# Side-chain requirements of a minibinder for a DUF1844 protein

The target was a DUF1844 domain-containing protein from Kryptobacter tengchongensis, possibly represented by a single domain. Its binding site was largely helical, with aromatic side chains set among polar and charged ones, and extended into loops that included the N-terminus.

Target sequence: MKSMSLFEQLVFILYTQGWEQLGKIPNPITGKIEKKLEEAKFTIDLLDMLKEKTKGNLTEDEIRFLEYSISQLKINYFFEVENERKQKSETTPQNQS

Starting minibinder, 93 residues: DSEEEEEEDEKEEENLDREELAQLNIDFNKFMSLMNKMEKLLDKLEKAAKGGSVEEEEEIIEELLKKLKKIDKEMIKLMIKISKSLRKRLKRL

This is the structural model for those sequences.
Amino acid sequence: MKSMSLFEQLVFILYTQGWEQLGKIPNPITGKIEKKLEEAKFTIDLLDMLKEKTKGNLTEDEIRFLEYSISQLKINYFFEVENERKQKSETTPQNQS
Amino acid sequence: DSEEEEEEDEKEEENLDREELAQLNIDFNKFMSLMNKMEKLLDKLEKAAKGGSVEEEEEIIEELLKKLKKIDKEMIKLMIKISKSLRKRLKRL
């Protein structure tokens, strides 16, 4: 049985936060599904920064989990951004200015 | 007497922390196992899609998608459970 490293714990916290911000799981404080796409982008940028800063210093399992986390969040971020763009085009293409 | 009660309470709290840490490691190892399985299934899906659109390949693709959905749901449950455990540990710090 392998112990979860502190790095894996940090990545997991950010990964789960990203899913909450994408509106895929409930916010554990409010208990509600809330979509905050700008914050999700920031979370992804943090994970990308961690990948860059830790280059050459991670175990193979740490690299795999980090890359999986980034890939999953990026794919779903893109999907949610596209969904919002399409919804704005159909319902309210211009709601201010 | 008072010292004895304090020592026993501290010992119980240490055992609960060890149990929670052990459960965290079990849950994370399961998450990683499912991640590996998903990766293998995605590989199979990619190969099936590149092999062309034969009717039998379409059935294989549908079965792979069903397995991926099932694994994804299980990984989400584990993610929520692990996240709760990690946040609980952070509050103690």

The binder met this site with two helices, the first carrying contacts from L24 to E39 and the second from M75 to L90. All structures and changes in binding were computed, and none was verified experimentally. Each candidate was made from, and compared with, the best design so far.

## E to I at position 39 and L to I at position 90

The sequence containing both isoleucines was predicted to bind with about unchanged tightness and was not kept. Binder position 39 exchanged a salt bridge with target R64 for packing against target Y68, which binder F31 stopped contacting. These changes may have offset one another. Binder I90 lay against target I13, as leucine had.

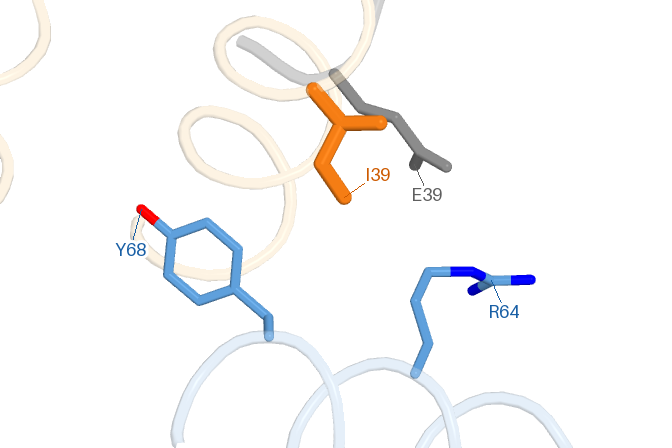
E to I at position 39 near target R64 and Y68, with the old side chain gray, the new one orange and target residues blue. Each close-up shows one of several predicted models, with close polar atoms joined by dashes; the text follows the consensus of the predictions, so the two can differ.

## F to L at position 28, M to A at position 32 and M to Y at position 35

With these mutations, predicted engagement of the target was severely impaired, and no reliable pose emerged. Binder F28 had contacted target M4, E8, F12 and F65; binder M32, target F65; and binder M35, target R64, F65 and Y68. Shrinking two side chains while enlarging the third plausibly spoiled their shared hydrophobic surface.

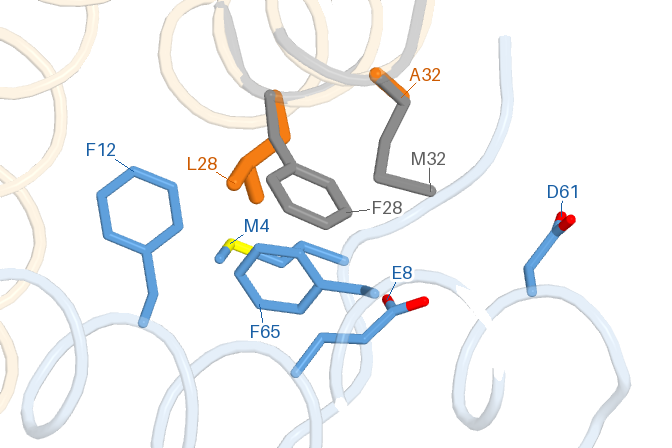
F to L at position 28 and M to A at position 32, overlaid on the earlier pose, with target M4, E8, F12, D61 and F65.

## N to R at position 29 and R to L at position 87

Per the model, this pair probably impaired recognition. Binder R29 still rested on target M1 but lacked asparagine's hydrogen bond to the backbone of target K2. Binder L87 gave up a salt bridge with target E20 and settled against target P28. The individual contributions could not be separated.

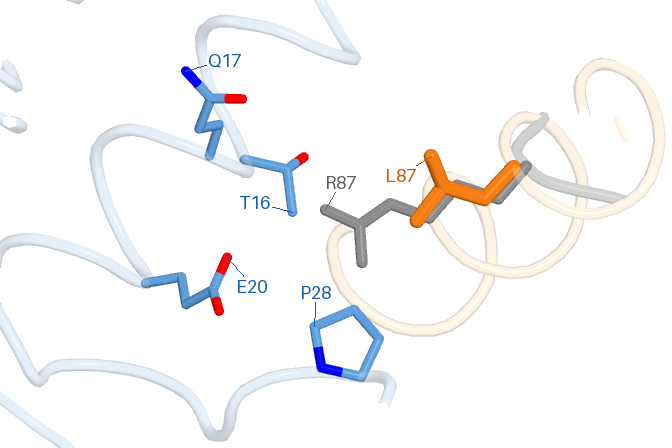
R to L at position 87, with target T16, Q17, E20 and P28.

## F to R at position 31, E to Y at position 39 and M to A at position 75

In silico, this candidate's affinity declined sharply, and it could not be placed confidently on the target. Binder F31 had touched target F12, F65 and Y68, binder M75 had touched target Y68, and binder E39 had paired with target R64. A charge amid aromatic rings was a plausible cause, although lost packing or charge pairing could also have contributed.

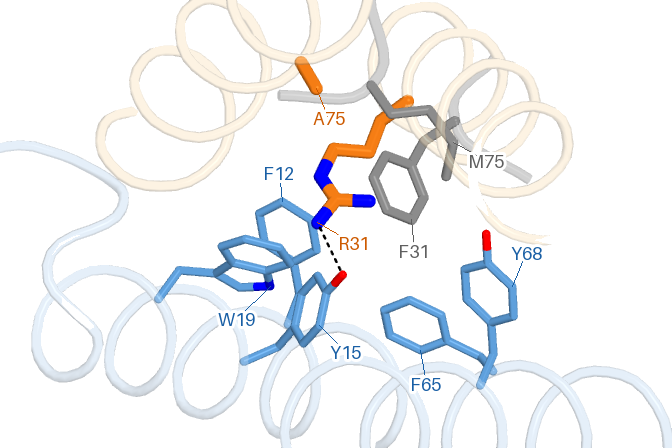
F to R at position 31 and M to A at position 75, with target F12, Y15, W19, F65 and Y68.

## N to D at positions 25 and 36 and I to T at position 76

Predicted binding after these mutations improved, and the candidate became the best design so far. Binder D25 retained the hydrogen bond to the backbone of target M4 and added one to target S3. Binder D36 turned a hydrogen bond with target R64 into a salt bridge. Binder T76, like isoleucine, only grazed target I25, while binder R89 gained a hydrogen bond to target Q9. Stronger polar pairing was a likely explanation.

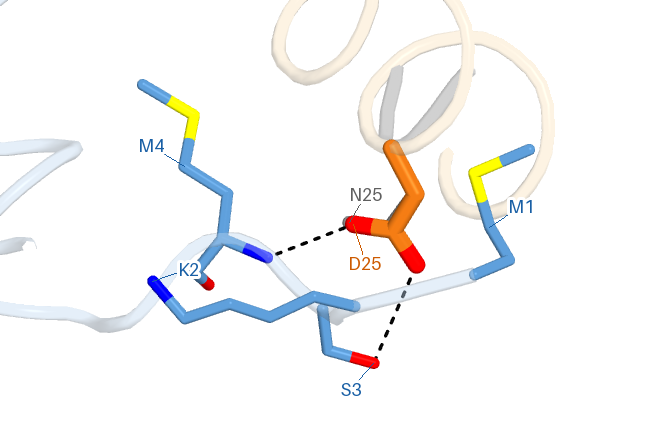
N to D at position 25, with target M1, K2, S3 and M4.

## M to D at position 38 and E to I at position 39

Checked in silico, this pair looked like an upgrade and was carried forward. Binder M38 had only brushed target Y68, and binder E39 by then lacked a steady partner. Now D38 hydrogen-bonded to that tyrosine and I39 lay against it, suiting its polar hydroxyl and nonpolar ring. Binder M32 and M35 gained contacts with target D61 and F65, respectively, while binder F31 left target Y68.

Unlike in its earlier test, I39 cost no salt bridge, since binder D36 now served target R64. That difference, or the accompanying D38, may have explained the gain.

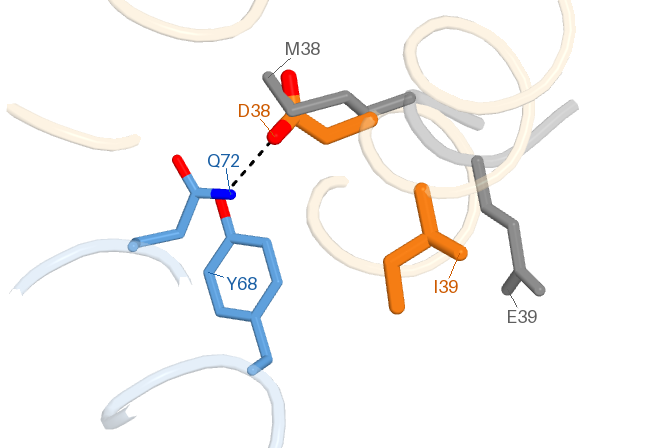
M to D at position 38 and E to I at position 39, with target Y68 and Q72.

## E to G at position 10 and V to A at position 54

This sequence was predicted to bind about as tightly as the best design so far and was set aside. Neither binder position, one in each helix, made steady contact with the target before or after.

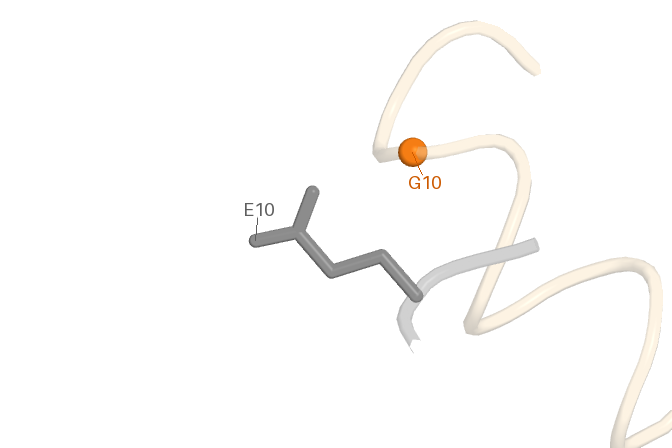
E to G at position 10, with the old binder overlaid on the new pose and no target residue near enough to draw.

## F to D at position 31 and D to N at position 38

These mutations were expected to impair engagement. Binder F31 had nestled against target F12, Y15 and F65, whereas aspartate scarcely reached the two phenylalanines. Binder M32 also lost target D61. Since binder N38 preserved the hydrogen bond to target Y68, replacing the ring with a small charged group seemed the likelier cause.

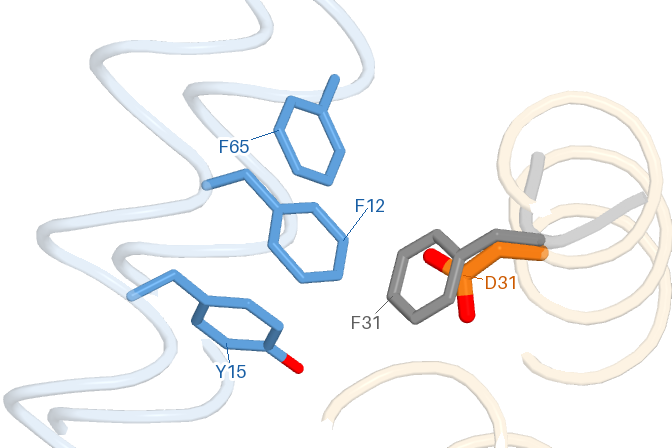
F to D at position 31, with target F12, Y15 and F65.

## M to V at position 79 and I to L at position 82

The model suggested that this pair left recognition intact, and it was not adopted. In the second helix, the shorter V79 kept target F12, T16 and I25 but lost target Y15 and W19, apparently at little cost. Binder L82 preserved the contact with target F12.

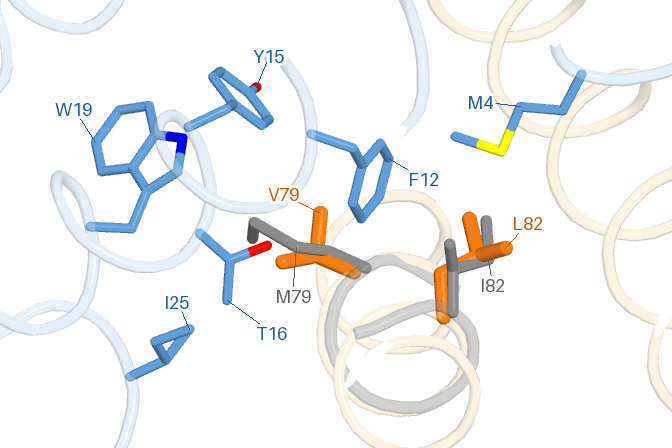
M to V at position 79 and I to L at position 82, with target M4, F12, Y15, T16, W19 and I25.

## L to F at position 24, N to D at position 29 and D to A at position 38

The computed affinity of this candidate fell far below that of the best design so far. Binder F24 kept target M4 and added target Q9. However, binder D29 lost its hold on target M1 and K2, and binder A38 could not hydrogen-bond to target Y68. Losing polar anchors at both ends of the site may have been responsible.

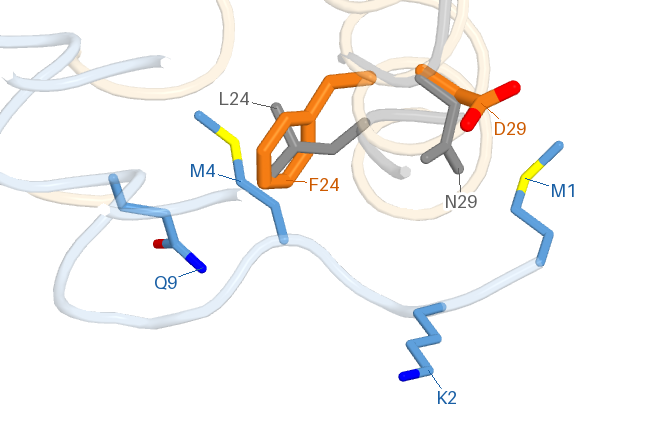
L to F at position 24 and N to D at position 29, with target M1, K2, M4 and Q9.

## N to S at position 29 and L to Q at position 42

Modelled binding after these mutations was essentially unchanged, so neither was retained. Binder S29 only brushed target M1 and lost the bond to target K2, suggesting that this bond was dispensable. Binder position 42 remained at the fringe of target Q72.

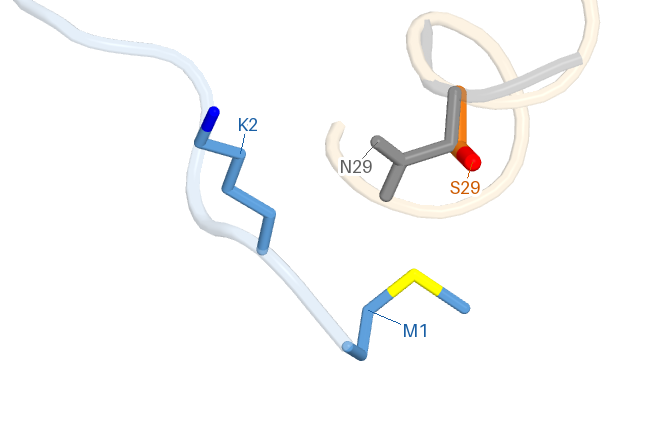
N to S at position 29, with target M1 and K2.

## L to A at position 42 and L to Y at position 86

Evaluated in silico, this pair looked like a downgrade. Binder A42 lost a marginal contact with target Q72. Binder Y86 kept target Q9 and I13 and hydrogen-bonded to the former, but lost leucine's contact with target F12; binder L24 also left target M4. The bulky ring perhaps fitted less well than leucine.

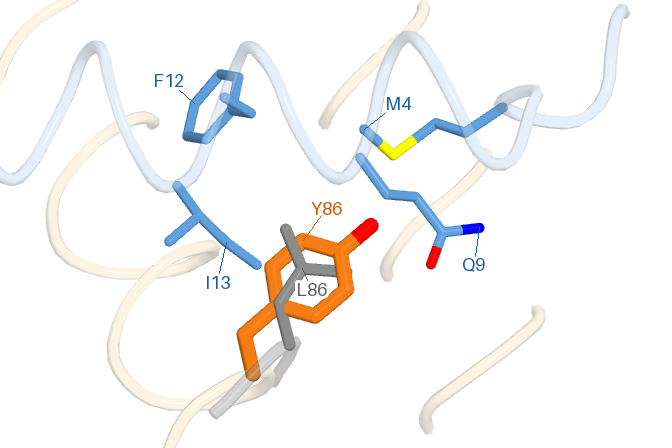
L to Y at position 86, with target M4, Q9, F12 and I13.

## E to R at position 19, L to R at position 24 and S to K at position 33

This sequence bound with similar predicted tightness and was not kept. Binder positions 19 and 33 stayed clear of the target. Binder R24 still lay against target M4, presumably through its aliphatic stem. Binder I82 also reached target M4, while binder N29 lost target M1.

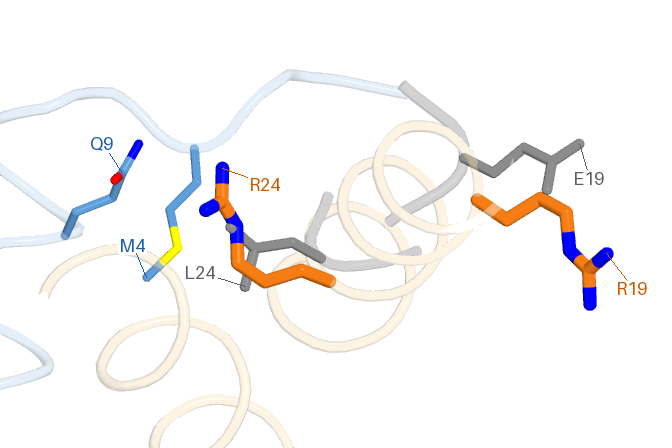
L to R at position 24 and E to R at position 19, with target M4 and Q9.

## A to L at position 22, L to R at position 24 and R to E at position 89

Engagement was expected to be preserved with these mutations, which were not carried forward. Binder R24 and I82 again contacted target M4, and binder L22 newly grazed target M1. Binder E89 lost arginine's hydrogen bond to target Q9 without evident penalty.

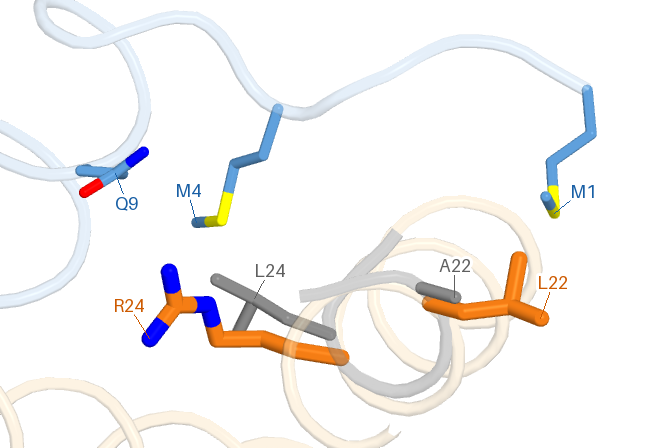
L to R at position 24 and A to L at position 22, with target M1, M4 and Q9.

## D to N at position 25 and I to L at position 26

According to the model, this pair probably left recognition intact, and the best design so far stood. Binder N25 lost the hydrogen bond to target S3 but kept that to the M4 backbone. Both mutated residues touched target M1, which binder N29 released. Aspartate at position 25 thus appeared unnecessary.

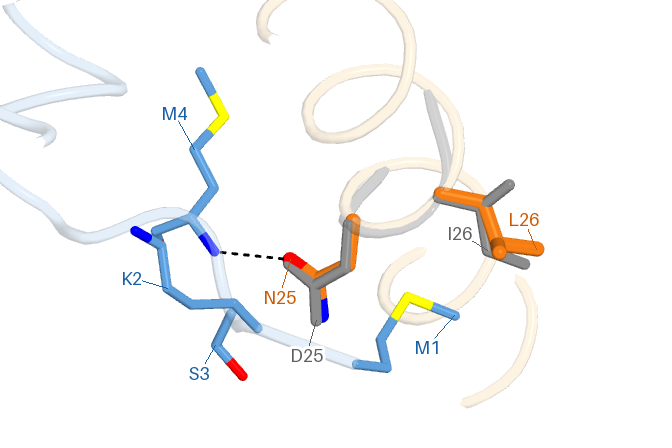
D to N at position 25 and I to L at position 26, with target M1, K2, S3 and M4.

## D to N at position 25, N to Y at position 29 and L to N at position 42

In silico, this candidate's affinity was on par with the best design so far, which it did not replace. Binder N25 again held the backbone of target M4. Binder Y29 traded asparagine's contacts for packing on target K2 and S3, binder I26 lost target M1, and binder N42 withdrew from target Q72. The target's N-terminus seemed to accept several arrangements.

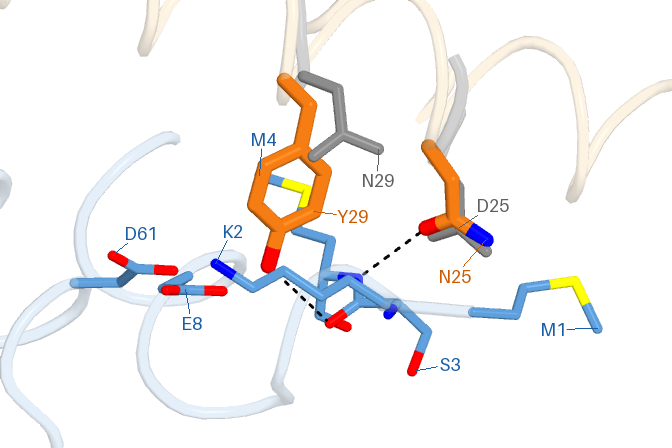
D to N at position 25 and N to Y at position 29, with target M1, K2, S3, M4, E8 and D61.

## F to L at position 31 and M to I at position 35

Predicted binding after these mutations was greatly reduced. Binder L31 kept target F12 but lost Y15 and F65, and the branched I35 kept target F65 and Y68 but lost R64. Binder F28 and M32 also lost target F12 and D61, respectively. Both replacements were hydrophobic, so shape and reach apparently mattered here.

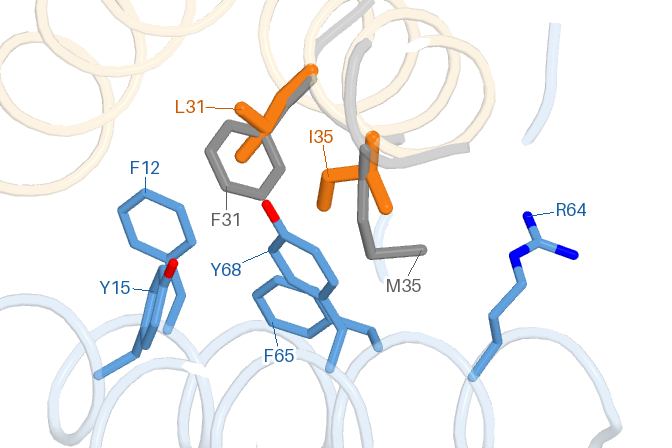
F to L at position 31 and M to I at position 35, with target F12, Y15, R64, F65 and Y68.

## L to S at position 42, M to G at position 79 and R to N at position 87

Checked computationally, these mutations made little difference and were not adopted. Binder G79 abandoned methionine's broad packing, only skimming target F12 and T16. Binder N87 lost the salt bridge with target E20, and binder S42 left target Q72. The contacts did not explain this tolerance, but it argued against blaming that salt bridge alone for the earlier decline with L87.

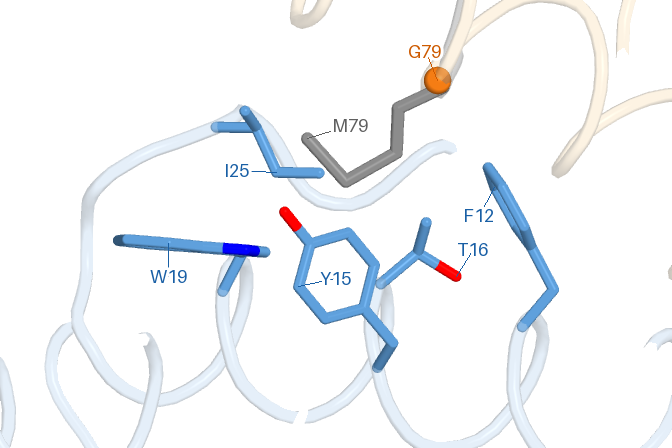
M to G at position 79, with target F12, Y15, T16, W19 and I25.

## The final design and the target's preferences

The best design overall carried N to D at positions 25 and 36, M to D at position 38, E to I at position 39 and I to T at position 76. It had a confidently modelled interface and was predicted to bind better than the start.

Final sequence: DSEEEEEEDEKEEENLDREELAQLDIDFNKFMSLMDKDIKLLDKLEKAAKGGSVEEEEEIIEELLKKLKKIDKEMTKLMIKISKSLRKRLKRL

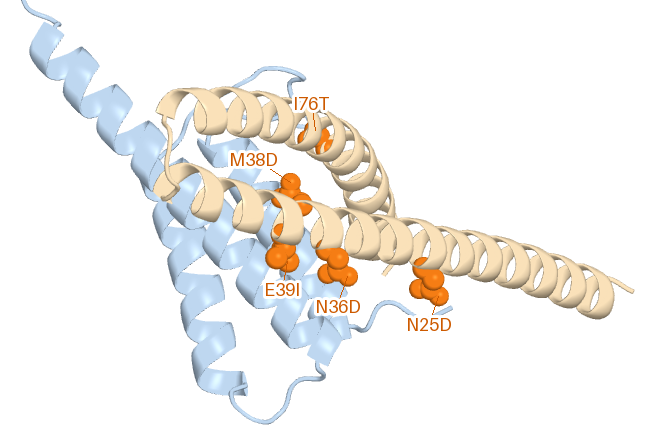
The final complex, with the target pale blue, the binder pale orange and side chains differing from the start as orange spheres.

The predictions favored a hydrophobic core on the binder's first helix, with phenylalanines at 28 and 31 and methionines at 32 and 35 covering target F12, F65 and their neighbors. Around it, they favored aspartate at 36 facing target R64, a hydrogen-bonding residue at 38 and isoleucine at 39 for target Y68, and leucine at 86 against target F12 and I13. Either aspartate or asparagine at 25 held the target's backbone, while binder positions 24, 42 and 79 tolerated varied side chains.

The predictions disfavored charged or smaller residues at binder position 31, reshaping of position 35 and, less certainly, tyrosine at 86. Because every candidate combined mutations, these preferences remained inferences from groups of changes.